# Fitting a minibinder to the loops and strands of a DUF2190 protein

This site on an archaeal DUF2190 family protein mixes hydrophobic loop residues with charged side chains and exposed backbone groups. A binder must cover the greasy parts without stranding the polar ones, and here a 92-residue minibinder takes on that problem. All structures and outcomes are computed, and none has been checked by experiment.

Target sequence: MSDVNLPADPDTRADFANFVLEENCDHIPIVAEAAMTYRDMIVMEPWCGIADHTLAIGAAGTLHVKRGILVRSSRIETGTVFALFGQEVWFNAVTGEYIDTEAEDLFLVGYVREVVNADGRFGFEKRRYVIEGEAT

Starting binder: GYYREPSEFDFEKFSEADTRKYLKAAARVLVKQKVYRPEENAKLVVKLLKRAAKRPEYREFIREVLEYLEENAKKHKHGKYLIKEIKKILAQ

Co-folded model of the target and the binder:
Amino acid sequence: MSDVNLPADPDTRADFANFVLEENCDHIPIVAEAAMTYRDMIVMEPWCGIADHTLAIGAAGTLHVKRGILVRSSRIETGTVFALFGQEVWFNAVTGEYIDTEAEDLFLVGYVREVVNADGRFGFEKRRYVIEGEAT
Amino acid sequence: GYYREPSEFDFEKFSEADTRKYLKAAARVLVKQKVYRPEENAKLVVKLLKRAAKRPEYREFIREVLEYLEENAKKHKHGKYLIKEIKKILAQ
């Protein structure tokens, strides 16, 4: 199960991706609180992690919580643009979308490393732990 | 590792609407959020606006960005910088 993350590249879901597999892999055991799909961003406080498995609610599995992995995605909320390197990446755990502006009920999950391209994809460096957003 | 996208915006690949969204977002993020290397990003935003200003269809939009910054970021260090540079761009 864990070796299916080797190597990980979200933009080429059917292909091998560049995933840094370290000797000290950071996977935590979980029981799914909602259905999830392989490679979903999952917030289970304090962690943000990438789903290692497609799980039905109540199923056991793991999250990949390692800090610093590159995540690529097109799951950008309408109106959000990841235009600058190092821009904060906020996540809506209900919609599964990334948002460029801090707000209540959002989670800081990373920082932009690859600005959005014409195909609507961007890349960010993932945090291990979320920060809960505040109203501004 | 794999490198997908350089930092430079490709005006030929984006629609006019998406280009406007990108340029507005870049200015907004610089003045409303913490970003890595903010001085370098400020210069990048100016570079992008200069390139956009070479196209007539974007000049009114660039004025809209200036109005946004004057209303929302007039006292911000990077807002002041952007306002100054945009006024120079629009004077050309």
């Amino acid at each position: 199960m864990s070796d299916v993350n080797l190597p990980a590249d979200p933009d080429t879901r059917a292909d091998f991706a560049n995933f840094v597999l370290e000797e000290n892999c950071d996977h935590i055991p979980i029981v799914a609180e909602a259905a999830m799909t392989y490679r979903d961003m999952i917030v289970m406080e304090p962690w943000c992690g990438i789903a290692d498995h497609t799980l039905a609610i109540g199923a056991a599995g793991t999250l990949h919580v390692k800090r610093g992995i590159l995540v690529r995605s097109s799951r950008i909320e309408t109106g959000t643009v990841f235009a600058l390197f190092g821009q904060e990446v906020w996540f809506n755990a209900v919609t599964g979308e990334y948002i460029d502006t801090e707000a209540e009920d959002l989670f800081l999950v990373g920082y932009v490393r690859e600005v959005v391209n014409a195909d609507g994809r961007f890349g960010f460096e993932k945090r291990r732990y979320v920060i809960e957003g505040e109203a501004t | 590792g794999y490198y997908r996208e350089p930092s430079e915006f490709d005006f030929e690949k984006f629609s006019e609407a998406d280009t406007r969204k990108y340029l507005k977002a870049a200015a907004r993020v610089l003045v409303k959020q913490k970003v890595y290397r903010p001085e370098e990003n400020a210069k990048l935003v100016v570079k992008l606006l200069k390139r956009a200003a070479k196209r007539p269809e974007y000049r009114e939009f660039i004025r809209e960005v200036l109005e946004y910054l004057e209303e929302n970021a007039k006292k911000h260090k990077h807002g002041k910088y952007l306002i100054k540079e945009i006024k120079k761009i629009l004077a050309q």

Each variant carries a binder substitution and is compared with the working design, the best so far.

## 1. F14L

Binder loop residue Phe14 packs against target Asn117 and Ala118. With F14L, binding probably deteriorates. No reliable pose emerges; leucine may cover this loop less well than a flat ring.

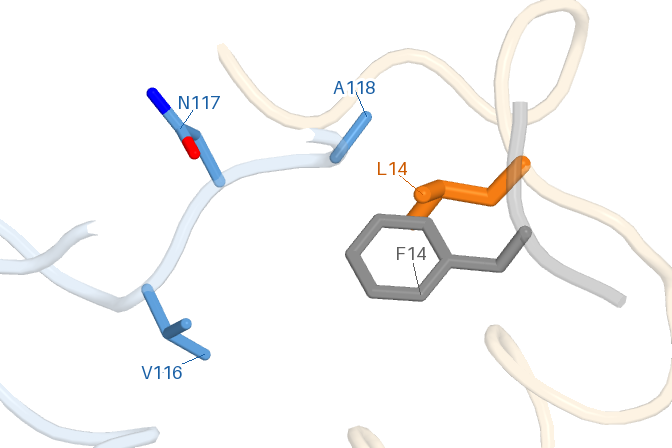
F14L beside target Val116, Asn117 and Ala118, with the old side chain gray, the new one orange and target residues blue. Only one of the repeated predictions is pictured each time, with dashes for its possible hydrogen bonds; some don't hold up in repeat predictions, and the text doesn't count them.

## 2. R4N

In the binder's N-terminal loop, Arg4 forms a salt bridge with target Asp11 but also lies against target Arg72. The binder with R4N is predicted to outbind the working design and replaces it.

Asn4 packs on target Glu114 and Val115. Binder Tyr3 and Pro6 gain contacts with target Phe85 and Leu84, respectively, while binder Asn41 loses its packing on Leu84. Relieving the repulsion between arginines plausibly outweighs losing the salt bridge.

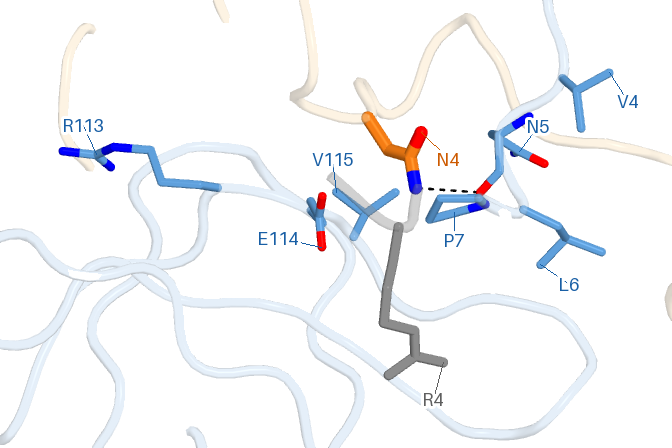
R4N near target Arg113, Glu114 and Val115, with the old binder laid onto the new pose.

## 3. L30V

Leu30, in the binder's first helix, packs on target Leu84. L30V is predicted to leave a far poorer binder, with no dependable pose. Valine is shorter and less suited to helices, so both reach and helix stability may suffer.

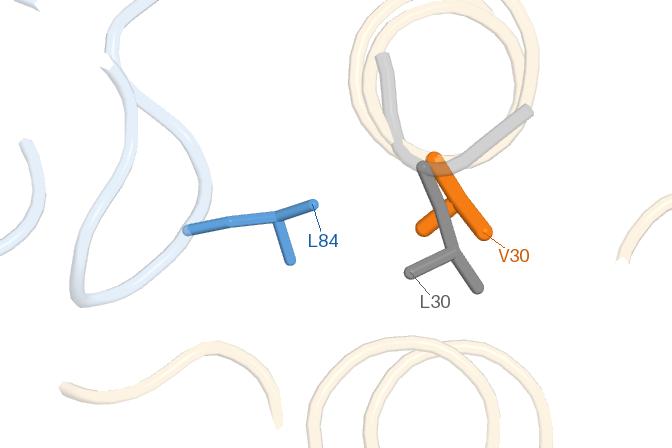
L30V beside target Leu84.

## 4. F14L

This substitution returns, now alongside R4N, with binder Phe14 still against target Asn117 and Ala118. The binder bearing F14L falls far below the working design in predicted binding. The pose is again uncertain, reinforcing the case for the ring.

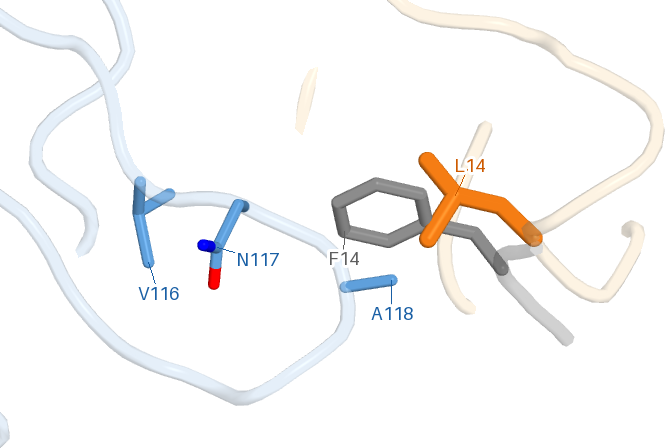
F14L in the R4N background, near target Val116, Asn117 and Ala118.

## 5. Y36F

Binder loop residue Tyr36 rests on target Phe85 and Gly86. Carrying Y36F, the modelled complex appears more stable, and this becomes the working design.

Phe36 keeps the same contacts, so the hydroxyl seems dispensable. Farther away, binder Tyr3 leaves target Phe85 and Arg113, pairs its backbone with target Val115 and packs on target Asn117. Binder Gly1 also hydrogen-bonds to Asn117, while binder Asn4 leaves Val115. This rearrangement may explain the gain, though its link to the hydroxyl is unclear.

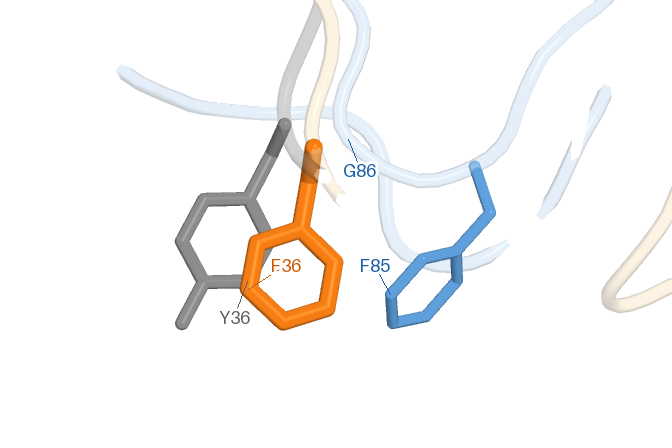
Y36F beside target Phe85 and Gly86.

## 6. E5N

Glu5, in the binder's N-terminal loop, only grazes target Val115. The E5N variant probably binds much less strongly. It has no trustworthy pose, and so faint an original contact does not explain the loss.

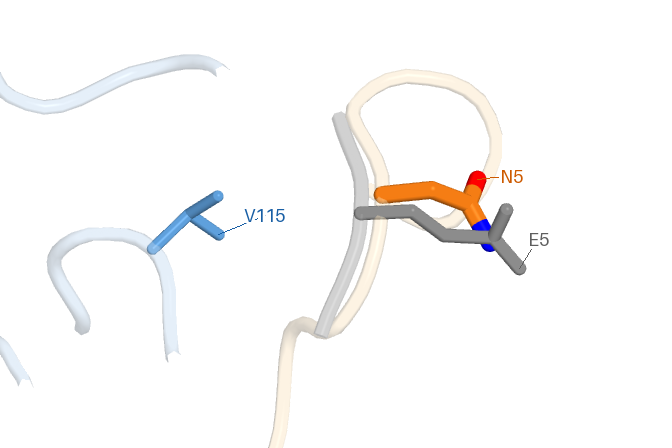
E5N near target Val115.

## 7. V29P

Val29, in the binder's first helix, packs on target Leu84 and Gln87. For the V29P variant, binding probably deteriorates sharply, and the model cannot place the binder reliably. Proline lacks a backbone NH and may distort the helix as well as disturb this packing.

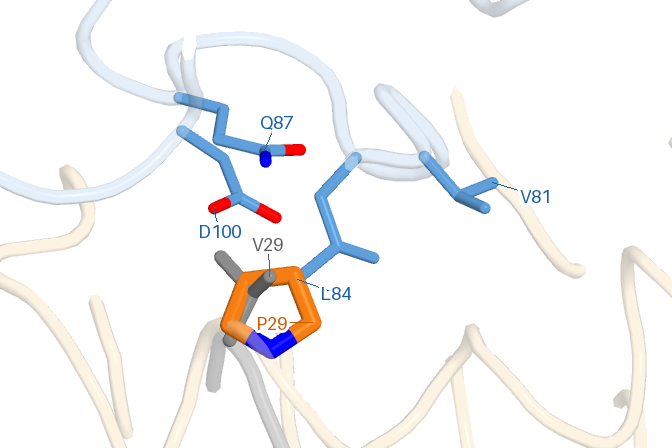
V29P among target Val81, Leu84, Gln87 and Asp100.

## 8. P6V

Binder loop residue Pro6 lies against target Leu84. The binder with P6V is predicted to underperform the working design by a wide margin, with no clear pose. Valine is also nonpolar, so the missing ingredient may be proline's restraint on the backbone.

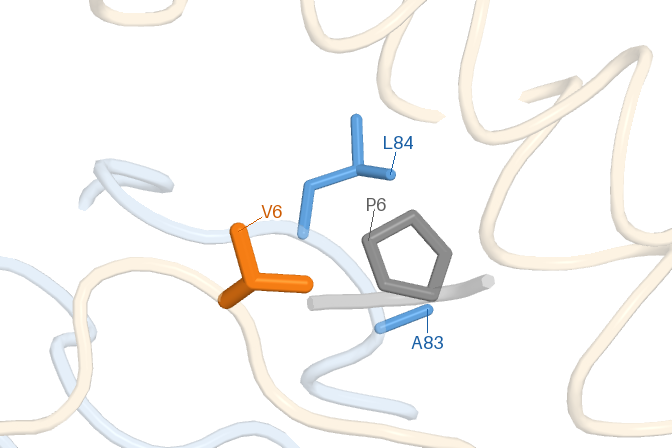
P6V near target Ala83 and Leu84, with the variant laid onto the earlier design's pose.

## 9. N41A

From the binder's second helix, Asn41 hydrogen-bonds to the backbone of target Phe85. N41A is predicted to leave a much poorer binder. No convincing pose results, plausibly because a methyl group cannot supply that bond.

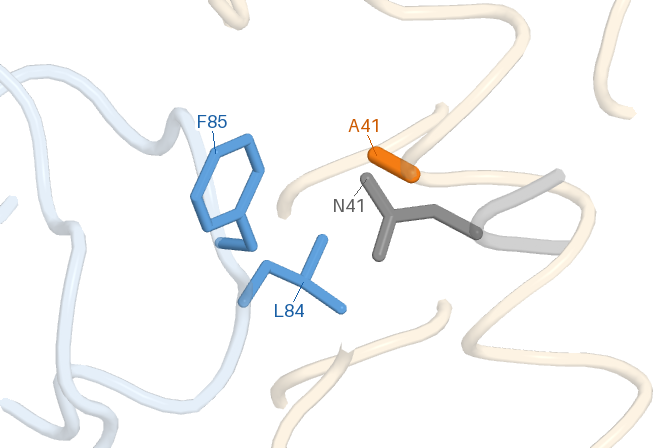
N41A beside target Leu84 and Phe85.

## 10. N41F

Here a large ring replaces binder Asn41, the partner of target Phe85's backbone. The binder bearing N41F performs far worse than the working design in the prediction, and its placement is uncertain. Hydrophobic bulk apparently cannot replace the hydrogen bond and may crowd the loop.

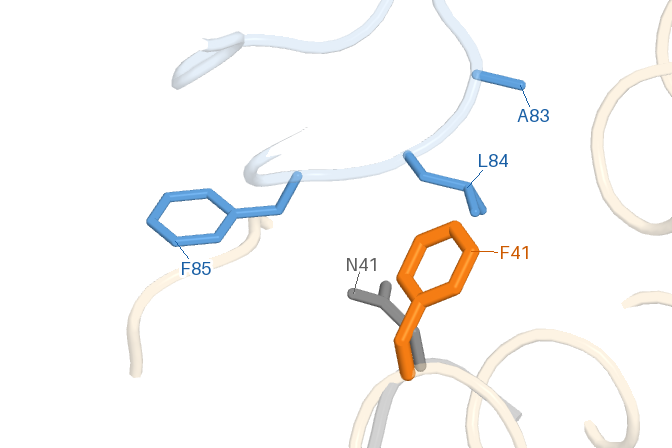
N41F near target Ala83, Leu84 and Phe85, with the variant laid onto the earlier design's pose.

## 11. E5F

Binder Glu5, at the fringe of target Val115, becomes aromatic. Carrying E5F, the modelled complex appears far less stable and lacks a settled pose. Both asparagine and phenylalanine remove a negative charge, which may matter, but the contacts do not show how.

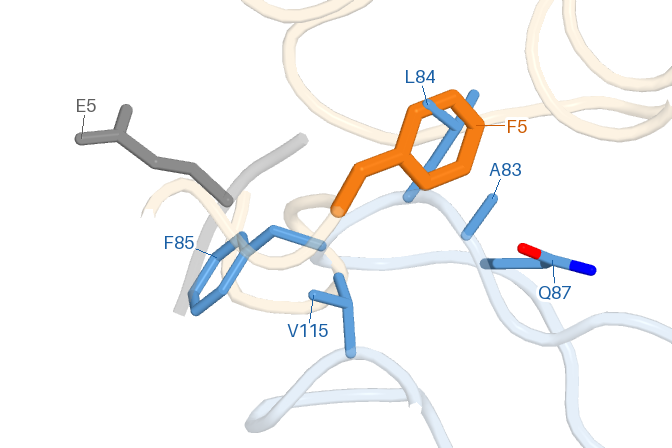
E5F near target Leu84, Phe85 and Val115, with the variant laid onto the earlier design's pose.

## 12. N41S

Serine offers a hydroxyl where binder Asn41 presents an amide to target Phe85's backbone. The N41S variant probably binds far less strongly, again without a reliable pose. Together with alanine and phenylalanine, this suggests that the position needs both polarity and asparagine's reach.

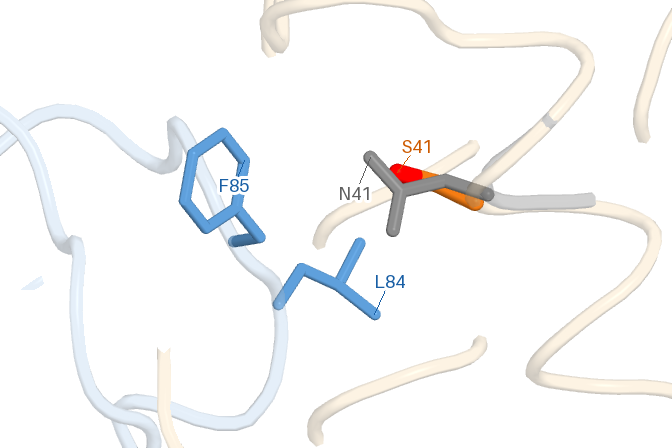
N41S beside target Leu84 and Phe85, with the variant laid onto the earlier design's pose.

## 13. Y3L

Binder loop residue Tyr3 pairs its backbone with target Val115 and packs on target Asn117. With Y3L, binding probably deteriorates greatly.

Leu3 touches both residues, and binder Tyr22 gains target Val81, but the backbone pairing disappears, as does binder Gly1's bond to Asn117. The aromatic ring may help seat the N-terminus.

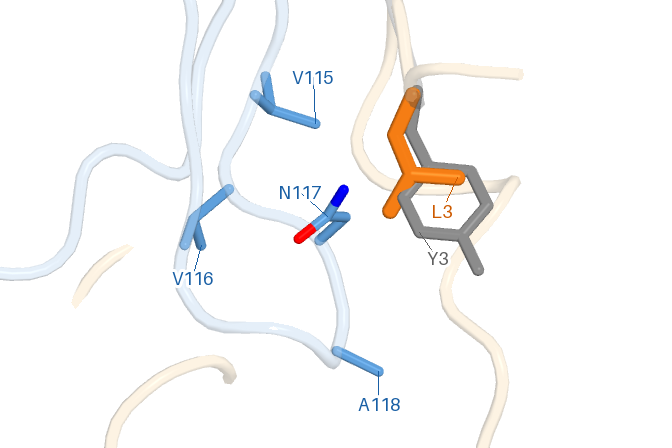
Y3L along target Val115, Val116, Asn117 and Ala118.

## 14. V35T

Binder loop residue Val35 brushes target Leu84, Gly86 and Gln87. The binder with V35T is predicted to roughly match the working design, which is retained.

Thr35 packs on target Gly86. Binder Gly1 and Tyr3 lose their backbone hydrogen bonds, and binder Tyr2 leaves target Glu114. New contacts may compensate: binder Pro6 with target Phe85, binder Tyr22 with target Val81, and a hydrogen bond from binder Ser7 to target Val115's backbone. The lost bonds therefore seem replaceable, and may not fully explain the Y3L result.

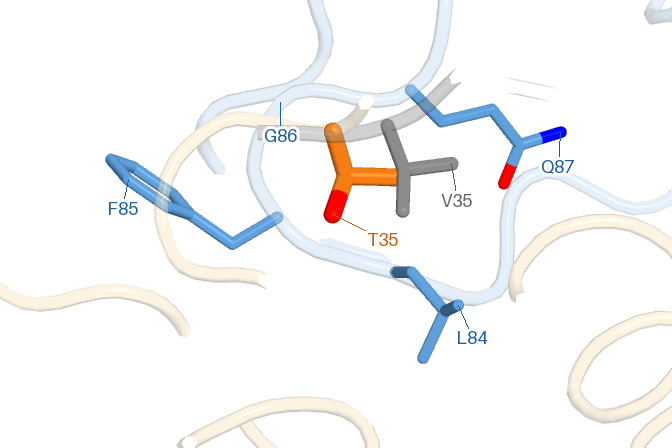
V35T near target Leu84, Phe85, Gly86 and Gln87.

## 15. V29M

A longer, flexible side chain replaces binder Val29 against target Leu84 and Gln87. V29M is predicted to leave a far poorer binder, with no dependable pose. Methionine suits helices, so this result and proline's together suggest a need for valine's compact shape.

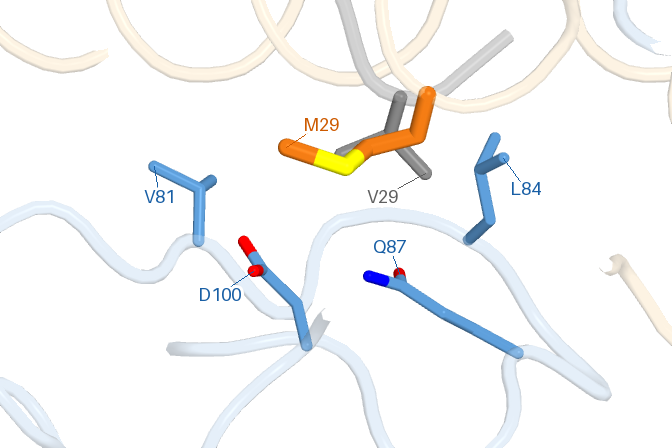
V29M among target Val81, Leu84, Gln87 and Asp100.

## 16. Y2M

Near the binder's N-terminus, Tyr2 packs on target Arg72, Glu114 and Arg121. The binder bearing Y2M falls far short of the working design in predicted binding.

Met2 makes no lasting target contact. Binder Tyr3 picks up target Glu114, but binder Gly1 and Leu30 lose target Asn117 and Leu84, respectively. An aromatic face probably suits the flat, charged arginine groups better than methionine does.

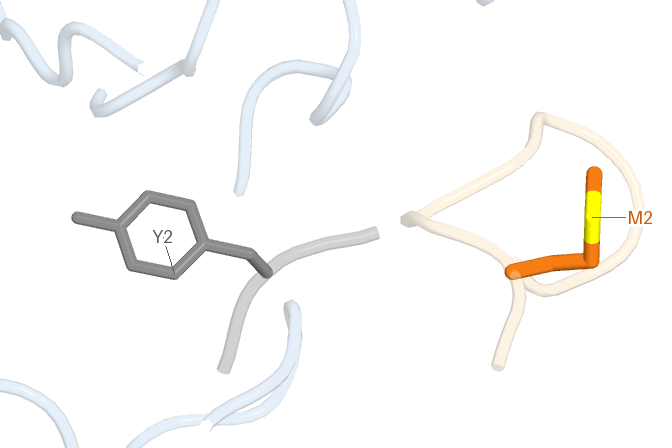
Y2M, with the old binder laid onto the new pose and no target residue close enough to be drawn.

## 17. A26H

Ala26, in the binder's first helix, makes only glancing contact with target Ala83 and Leu84. Carrying A26H, the modelled complex appears much less stable, and its pose is unresolved. There may be too little room for histidine's polar ring.

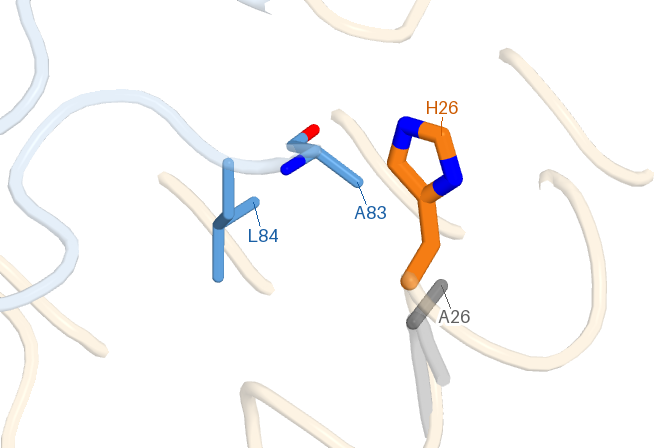
A26H beside target Ala83 and Leu84.

## 18. F36E

Binder Phe36, resting on target Phe85 and Gly86, becomes acidic. The F36E variant probably binds much more strongly and becomes the working design.

Glu36 forms a salt bridge with target Arg113, keeps the packing on Gly86 and pairs with that glycine's backbone. Binder Asn4 now hydrogen-bonds to Arg113's backbone, binder Lys34 and Val35 pack on target Glu88 and Leu84, respectively, and binder Tyr3 loses its packing on target Asn117. The likely advantage is a charge complementary to Arg113, which neither tyrosine nor phenylalanine offers.

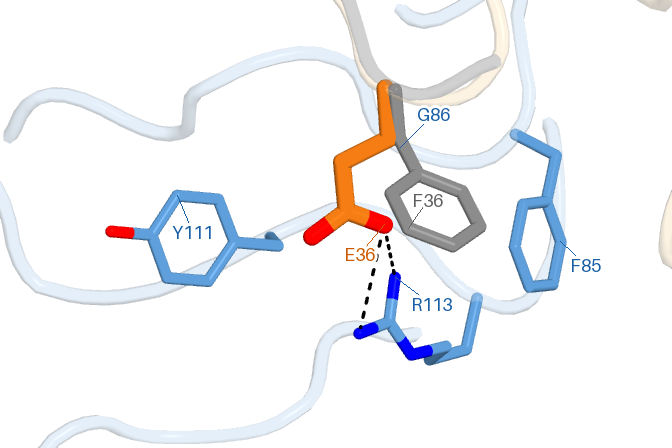
F36E near target Phe85, Gly86, Tyr111 and Arg113, with the old binder laid onto the new pose.

## 19. K21E

Lys21, in the binder's first helix, skims target Val81. With K21E, binding probably persists about unchanged, and the working design stays. Glu21 is just as peripheral, which may explain why charge reversal is tolerated. Binder Tyr3 regains its packing on target Asn117.

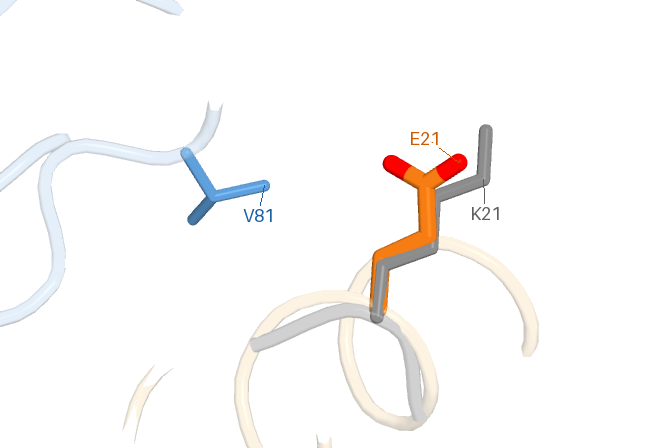
K21E near target Val81.

## What this target wants from a binder

The best design carries R4N/Y36E relative to the start. It is predicted to bind far better, with a confidently modelled interface.

Final binder: GYYNEPSEFDFEKFSEADTRKYLKAAARVLVKQKVERPEENAKLVVKLLKRAAKRPEYREFIREVLEYLEENAKKHKHGKYLIKEIKKILAQ

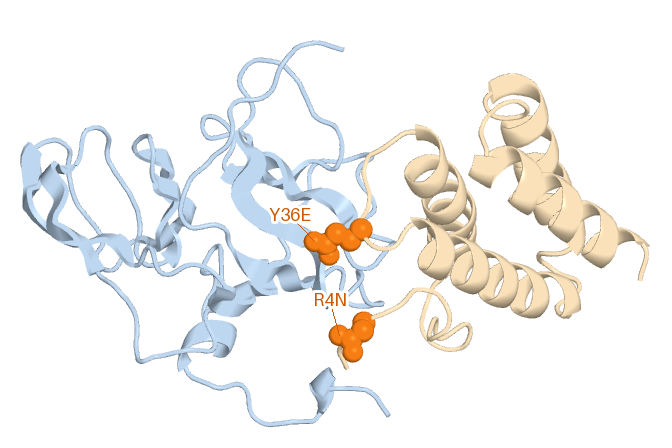
The final complex, with the target pale blue, the binder pale orange and side chains that differ from the start as orange spheres.

Around target Leu84, the predictions favor closely fitted nonpolar binder residues: Pro6, Val29 and Leu30, with a small Ala26 alongside. Binder Asn41 adds an amide that reaches target Phe85's backbone. Binder Tyr22, Ala25, Arg28 and Gln33 contact target Ala83, Val81, Asp100 and Thr101, respectively, but their importance is untested.

Near the target's arginines, the predictions favor an acidic binder residue 36 for Arg113, an aromatic Tyr2 against Arg72 and Arg121, and a neutral Asn4. They also favor rings at binder Tyr3 and Phe14, along the target's Val115 to Ala118 loop. Binder positions 21 and 35 each tolerate the substitution tried.

The predictions argue against placing positive charge beside target Arg72, swapping those rings for non-aromatic side chains, or reshaping the packing around target Leu84. They also discourage assuming that a faint contact marks a free position, since binder Glu5 and Ala26 both prove sensitive.